# Side-chain replacements in a nanobody against a Devosiaceae response regulator

A lysine stands out from one helix of the target, a response regulator from Devosiaceae, and meets acidic side chains in CDR2 of the starting nanobody. The rest of the site includes a patch of aromatic and methionine residues and an acidic stretch that faces CDR3.

Target sequence: MTKPNIFEGRRILVIEDDYWIMMDMINELQERGAEIVGPFPTVQKAVEMLEEGPDPDGAILDINVQGLRSYAVADVLKEKKIPFLFATGYDKSEVPAAYEDVPVFQKPVTATQIASVLIGG

Starting nanobody: QVQLQESGGGLVQPGGSLRLSCAASGDVFRIFEVGWYRQSPGKQRELVATIMRDGETFHVYSVKGRFTISRENAKNAWYLQMNSLKPEDTGVYYCHAYIGKRGESWGQGTQVTVSS

Predicted starting complex, target first:
Amino acid sequence: MTKPNIFEGRRILVIEDDYWIMMDMINELQERGAEIVGPFPTVQKAVEMLEEGPDPDGAILDINVQGLRSYAVADVLKEKKIPFLFATGYDKSEVPAAYEDVPVFQKPVTATQIASVLIGG
Amino acid sequence: QVQLQESGGGLVQPGGSLRLSCAASGDVFRIFEVGWYRQSPGKQRELVATIMRDGETFHVYSVKGRFTISRENAKNAWYLQMNSLKPEDTGVYYCHAYIGKRGESWGQGTQVTVSS
Repeated sequence: MTKPNIFEGRRILVIEDDYWIMMDMINELQERGAEIVGPFPTVQKAVEMLEEGPDPDGAILDINVQGLRSYAVADVLKEKKIPFLFATGYDKSEVPAAYEDVPVFQKPVTATQIASVLIGG
Repeated sequence: QVQLQESGGGLVQPGGSLRLSCAASGDVFRIFEVGWYRQSPGKQRELVATIMRDGETFHVYSVKGRFTISRENAKNAWYLQMNSLKPEDTGVYYCHAYIGKRGESWGQGTQVTVSS
């Protein structure tokens, strides 16, 4: 059972190009206290935010954004030691060995799944 | 340093309109994203809409089609046009900016009350 405010005080970056999926993630997070960073519909804008803006406390990355793999964002997050997860629309997704330690969840991603990665519980 | 000042809030009847303004001063050339957030009594501050340096916008579903975020480059000002207002839109509206070098700024907020 997910606490009503489990993300309170947390700034969570969302990278997703599908408007309705993005809104579902935003609603789920904000209902439980998170502040949304973004959302960003492209890899380029997400990287720019991570390089120029304040560091988020965690991130949720669509594995594919506008036909591009989100690995450039993942690389920056790993360098900054910011916890994150991949979301995918497929039953099985092949992830390079460099990211085998990153949790991958099938969409729609639940608050419980997000908390297990971003809060550690 | 960037200072943000909101204006345009007030009391309005359901179905009415308001236009919020956010004027920026200081190192305004470093702003790369501006957003409007709102906080209803007893709730967490929530995202309403954003606009990036290149003009791309995002609006949350509850306001999409009713609210429009925009920018006036010549004045370093951003706007939130709010149409078809509902009691659920009541709250304090904050302007927010992401600024380069890991900076951000918040305005002081402007009250919007939608009541019959």

All complexes described here are computer models, and the binding outcomes are predicted from them, not measured. Residues are numbered sequentially along each chain, not by an antibody scheme. Every replacement is in the binder, and each variant is built from and compared with the reference, the best design up to that point.

## Phe58His + Tyr98Met + Arg102Gln

This combination is predicted to bind worse than the starting design. In the reference, binder Phe58 lies in the hydrophobic patch around target Met22, Tyr98 hydrogen-bonds to target Arg11, and Arg102 forms a salt bridge with target Asp55. The variant cannot be placed reliably on the target, and no single replacement can be blamed.

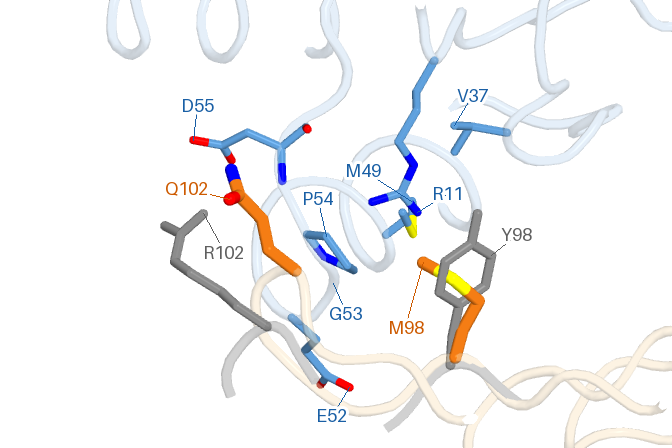
Arg102Gln and Tyr98Met are overlaid on the earlier pose near target Arg11, Met49 and Asp55, with old side chains gray, new ones orange and target residues blue. Throughout, dashed lines are the polar contacts of just the one model drawn; only those that persist from model to model count as bonds in the text.

## Asp54Tyr + Tyr98Met + Gly100Tyr

Together, these replacements are expected to reduce affinity. They remove the carboxylate that pairs with target Lys45 and the hydroxyl available to target Arg11, and they add a ring where glycine only grazes target Glu52. Any of these could matter, but the variant's binding geometry is uncertain.

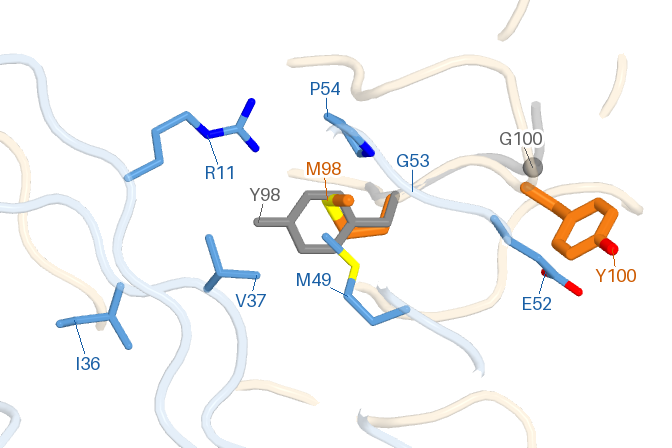
Gly100Tyr and Tyr98Met are laid onto the earlier pose beside target Arg11, Met49, Glu52 and Pro54.

## Gly100Lys

On its own, Gly100Lys is predicted to weaken binding. The CDR3 glycine makes only marginal contact with target Glu52, and the variant yields no dependable pose. Glycine's flexibility may suit the loop in this background, but the contacts do not settle the cause.

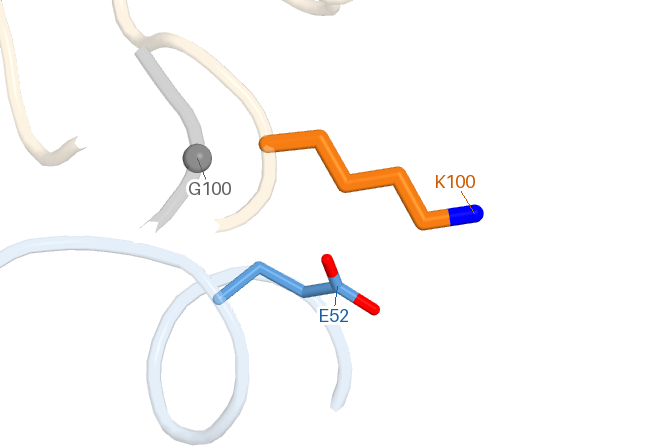
Gly100Lys is shown next to target Glu52.

## Glu33Tyr

Glu33Tyr is expected to enhance affinity greatly. The CDR1 glutamate scarcely reaches target Gly38 and Phe40, whereas tyrosine rests against both and hydrogen-bonds to the Gly38 backbone. An aromatic ring with a polar tip probably suits this uncharged surface better than a carboxylate does. Elsewhere, binder Tyr98 gains a hydrogen bond to target Glu35. This variant becomes the reference.

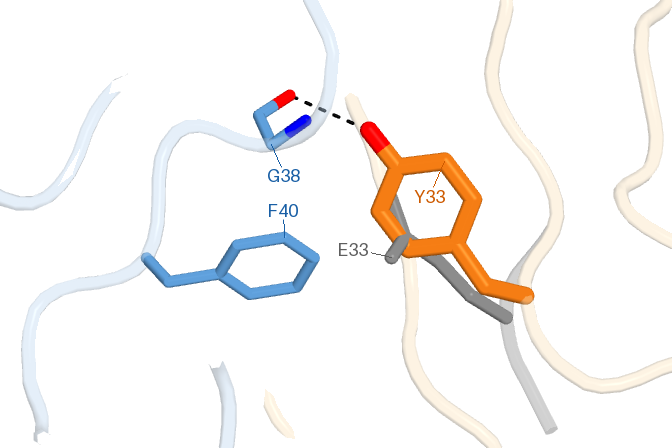
Glu33Tyr is shown with target Gly38 and Phe40.

## Phe58Gln

With Phe58Gln, the nanobody is predicted to bind much worse. The CDR2 phenylalanine nestles among target Tyr19, Met22, Met23, Ile26 and Pro39. No trustworthy pose emerges for the variant, but a polar amide is presumably a poor cover for so hydrophobic a patch.

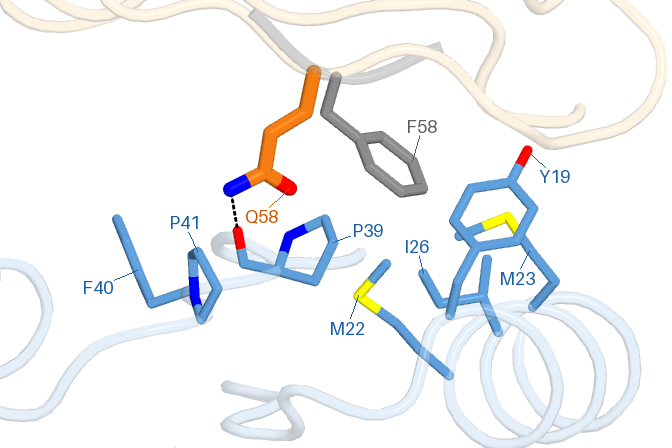
Phe58Gln is drawn among target Tyr19, Met22, Met23, Ile26 and Pro39.

## Met52Phe

Lower affinity is expected for Met52Phe. The ring keeps the methionine's contacts with target Phe40 and Lys45 and also reaches Gly38. Meanwhile, binder Phe32 loses contact with target Met49, and CDR3 loses hydrogen bonds to target Glu35 and Leu50. Fitting the rigid ring into this background may come at the expense of the other loops.

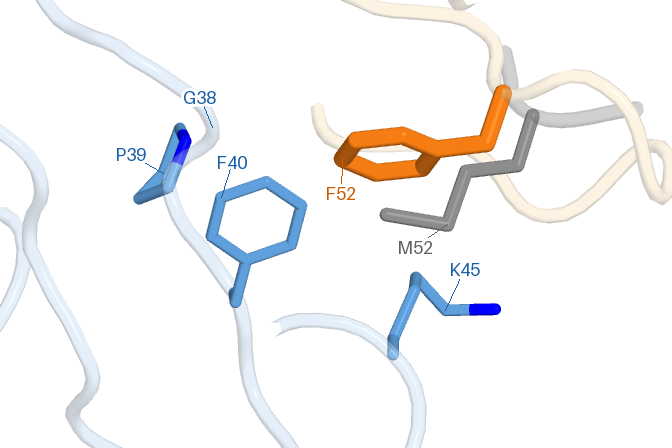
Met52Phe appears beside target Gly38, Pro39, Phe40 and Lys45.

## Phe32Leu + Tyr33Met + Glu104Asn

This variant is predicted to bind far worse. In the reference, binder Phe32 leans on target Met49 and Glu52, Tyr33 bonds to the backbone of target Gly38, and Glu104 sits near the like charge of target Glu35. Losing the CDR1 rings is a plausible cause, although the pose is unresolved and Glu104Asn may also contribute.

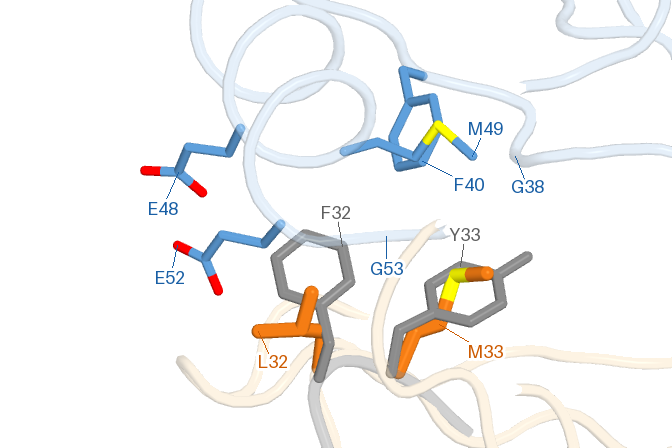
Tyr33Met and Phe32Leu are superimposed on the earlier pose near target Gly38, Phe40, Met49 and Glu52.

## Phe58Ile

Phe58Ile leaves predicted affinity essentially unchanged. Isoleucine retains target Met22 and Pro39, gives up Tyr19, Met23 and Ile26, and picks up Pro41. Set beside the glutamine result, this suggests that the position needs hydrophobicity more than aromaticity. The reference keeps Phe58.

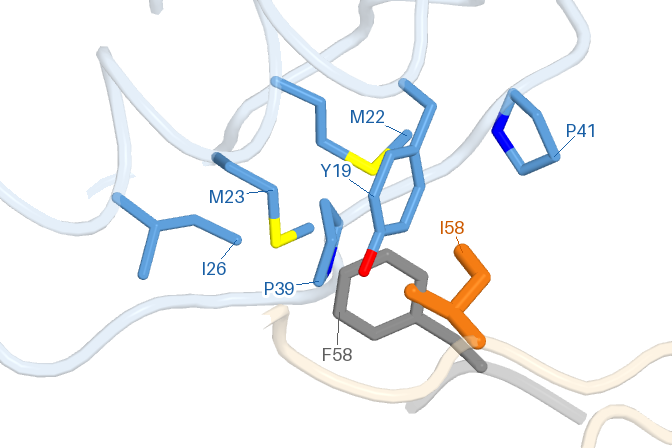
Phe58Ile is shown with target Tyr19, Met22, Met23, Ile26, Pro39 and Pro41.

## Tyr98Val

The Tyr98Val variant is predicted to bind about as well as the reference. Valine cannot hydrogen-bond to target Glu35, but it stays against Pro54 and adds Met49, so nonpolar contact may offset the lost bond. The replacement is not carried forward.

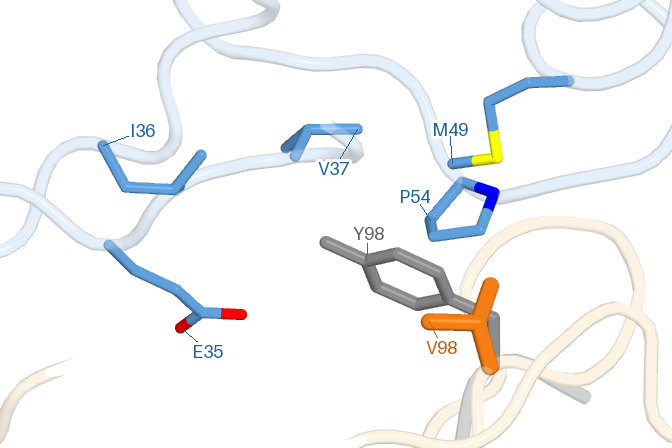
Tyr98Val is drawn near target Glu35, Met49 and Pro54.

## Glu104Leu

Glu104Leu is expected to reduce affinity sharply. The CDR3 glutamate lies close to target Glu35, and leucine removes that apparent repulsion without finding a lasting contact of its own. Binder Tyr98 and Lys101 lose hydrogen bonds to target Glu35 and Leu50, respectively, but the contacts do not readily explain so large an effect.

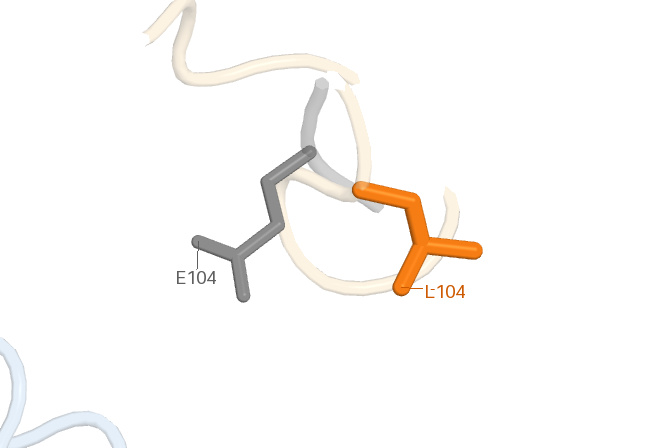
Glu104Leu is shown with the old binder laid onto the new pose and no target residue near enough to draw.

## Met52Phe + Gly100Lys + Gly103Ala

The combined variant is predicted to bind better and becomes the reference. Binder Phe52 now meets target Pro41 as well as Phe40 and Lys45, while Lys100 and Ala103 only brush target Glu52 and Pro54, respectively. Binder Arg102 regains a backbone hydrogen bond with target Glu52.

Met52Phe and Gly100Lys each lower predicted affinity alone, so their effects appear to depend on context. Alanine may steady CDR3, but no variant isolates its contribution.

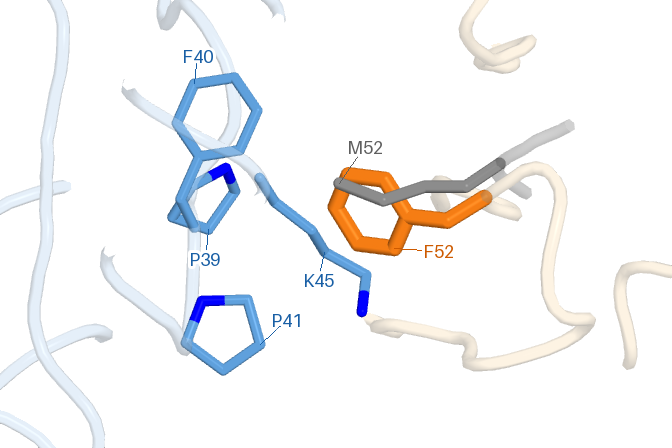
Met52Phe is shown against target Pro39, Phe40, Pro41 and Lys45.

## Arg102Tyr

A large loss of affinity is expected from Arg102Tyr. The arginine forms a salt bridge with target Asp55, touches Gly53 and pairs backbone to backbone with Glu52, whereas tyrosine only lies against Pro54. The salt bridge that binder Glu104 makes with target Arg11 in this reference also disappears. A positive side chain seems to suit this acidic stretch, despite nearby target Lys80.

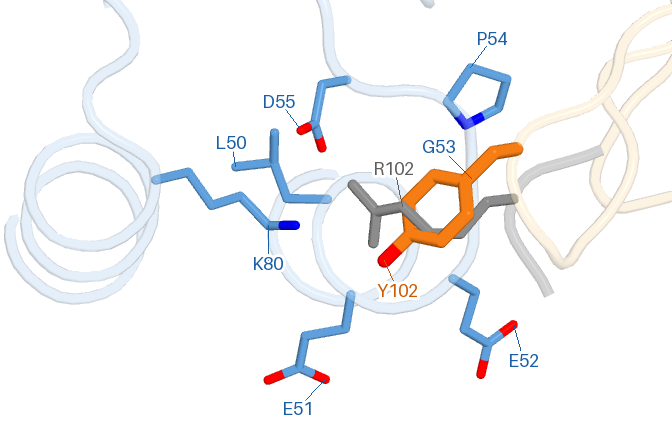
Arg102Tyr appears beside target residues Leu50 through Asp55 and Lys80.

## Asp54Thr

Asp54Thr is predicted to make binding much worse. The CDR2 aspartate forms a salt bridge with target Lys45, which the neutral threonine hardly reaches. Loss of that charge pair is the likeliest cause, and binder Phe52 also slips away from target Pro41.

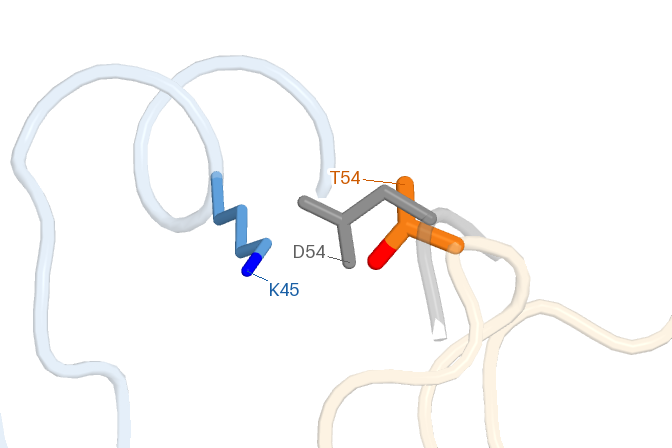
Asp54Thr is shown with target Lys45.

## Phe58Ile in the current reference

In this background, Phe58Ile is expected to enhance affinity, and it is carried forward. Isoleucine contacts target Met22, Pro39 and Pro41, just as it did when the replacement was neutral, so the difference probably arises elsewhere. Binder Tyr33 trades its hydrogen bond to target Gly38 for bonds to Glu48 and the Lys45 backbone. The smaller side chain, in company with binder Phe52, may permit this rearrangement.

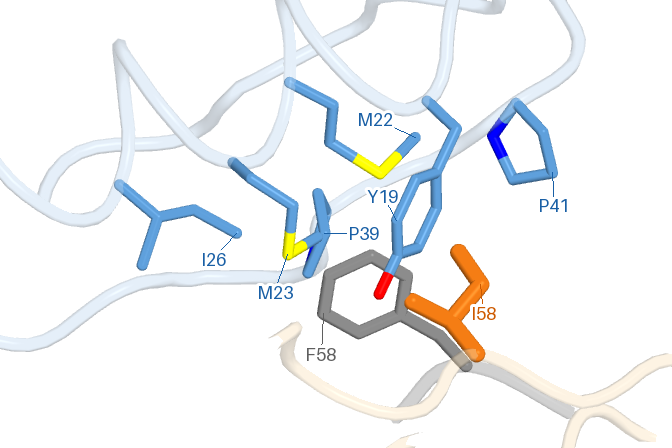
Phe58Ile is drawn among target Tyr19, Met22, Met23, Ile26, Pro39 and Pro41.

## Glu104Asp

The Glu104Asp variant is predicted to bind far worse. Glutamate forms a salt bridge with target Arg11 and touches Pro54. Aspartate, shorter by one methylene, loses both contacts yet remains near the negative charge of target Glu35, which suggests that reach matters as well as charge. Binder Tyr33 also reverts to its bond with target Gly38.

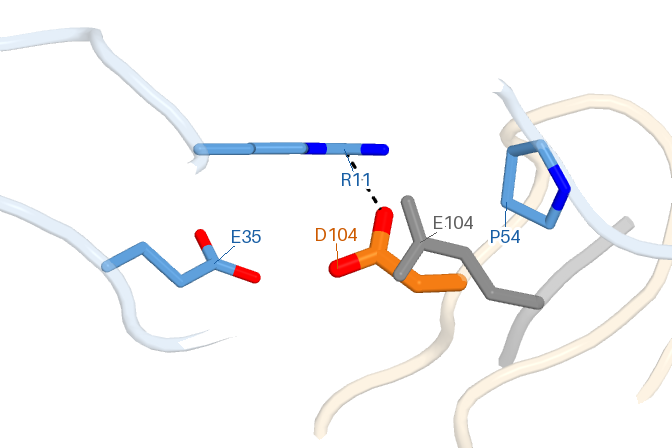
Glu104Asp is shown near target Arg11, Glu35 and Pro54.

## Asp54Ser + Glu56Ser + Tyr98Trp

These replacements are expected to reduce affinity substantially. The serines give up the salt bridges to target Lys45, while tryptophan leaves target Met49 and spreads over Arg11, Glu35, Val37 and Pro54. Binder Tyr33 loses its bonds to target Lys45 and Glu48. The lost charge pairing is a likely contributor, in line with Asp54Thr, but the effects cannot be separated.

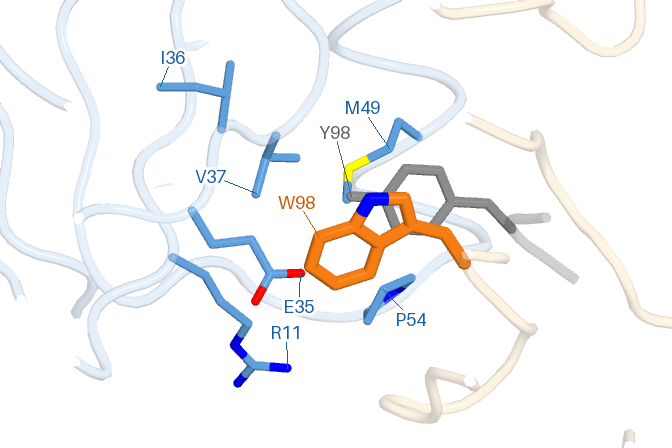
Tyr98Trp appears with target Arg11, Glu35, Val37, Met49 and Pro54.

## Phe52Leu + Glu56Ile + Ile58Phe

Much worse binding is predicted for this combination. Binder Leu52 keeps target Phe40 and Lys45 but loses Pro41, and binder Ile56 touches that proline instead of pairing with Lys45. The restored Phe58 recovers its earlier contacts, while binder Tyr33 shifts back toward target Gly38. A looser hold around Lys45 may explain the result, though no one replacement is shown to be responsible.

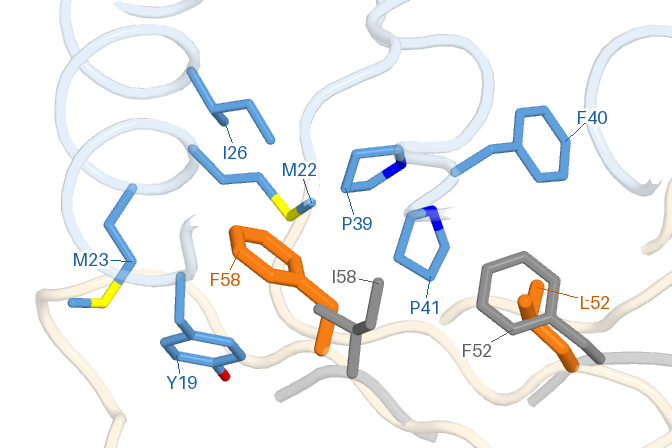
Ile58Phe and Phe52Leu are shown with target Tyr19, Met22, Met23, Pro39, Phe40 and Pro41.

## Glu33Tyr + Met52Phe + Phe58Ile + Gly100Lys + Gly103Ala

The best design overall carries these five replacements. Its interface is modeled with confidence, and it is predicted to bind far better than the starting nanobody.

Final sequence: QVQLQESGGGLVQPGGSLRLSCAASGDVFRIFYVGWYRQSPGKQRELVATIFRDGETIHVYSVKGRFTISRENAKNAWYLQMNSLKPEDTGVYYCHAYIKKRAESWGQGTQVTVSS

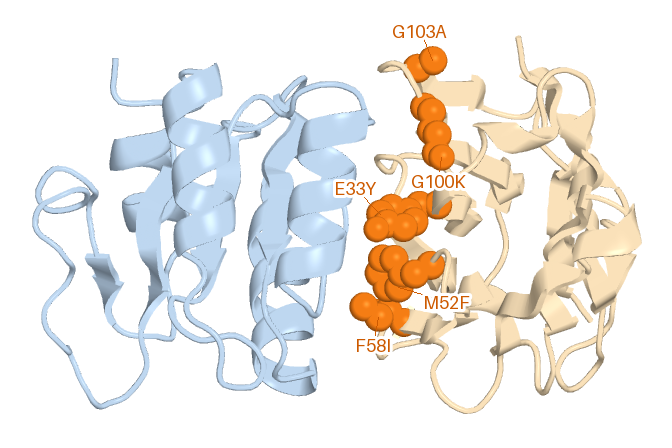
The final complex is shown with the target pale blue, the binder pale orange and side chains that differ from the start as orange spheres.

## What the predictions favor

The predictions favor a binder that surrounds target Lys45 and covers neighboring Phe40. Binder Asp54 and Glu56 supply the opposite charge, although only Asp54 is tested alone, and Tyr33 supplies a ring with a hydrogen-bonding tip. Binder position 58 needs a hydrophobic side chain against target Met22 and Pro39. Isoleucine is preferred there once Phe52, Lys100 and Ala103 are present, and those three are supported only as a set.

In CDR3, the models favor long charged side chains, with Arg102 facing target Asp55 and Glu104 within reach of target Arg11. Binder position 98 appears more tolerant, accepting valine as well as tyrosine. The changes to avoid are neutralizing Asp54, placing a polar residue at 58, exchanging Arg102 for tyrosine, and shortening Glu104 or removing its charge.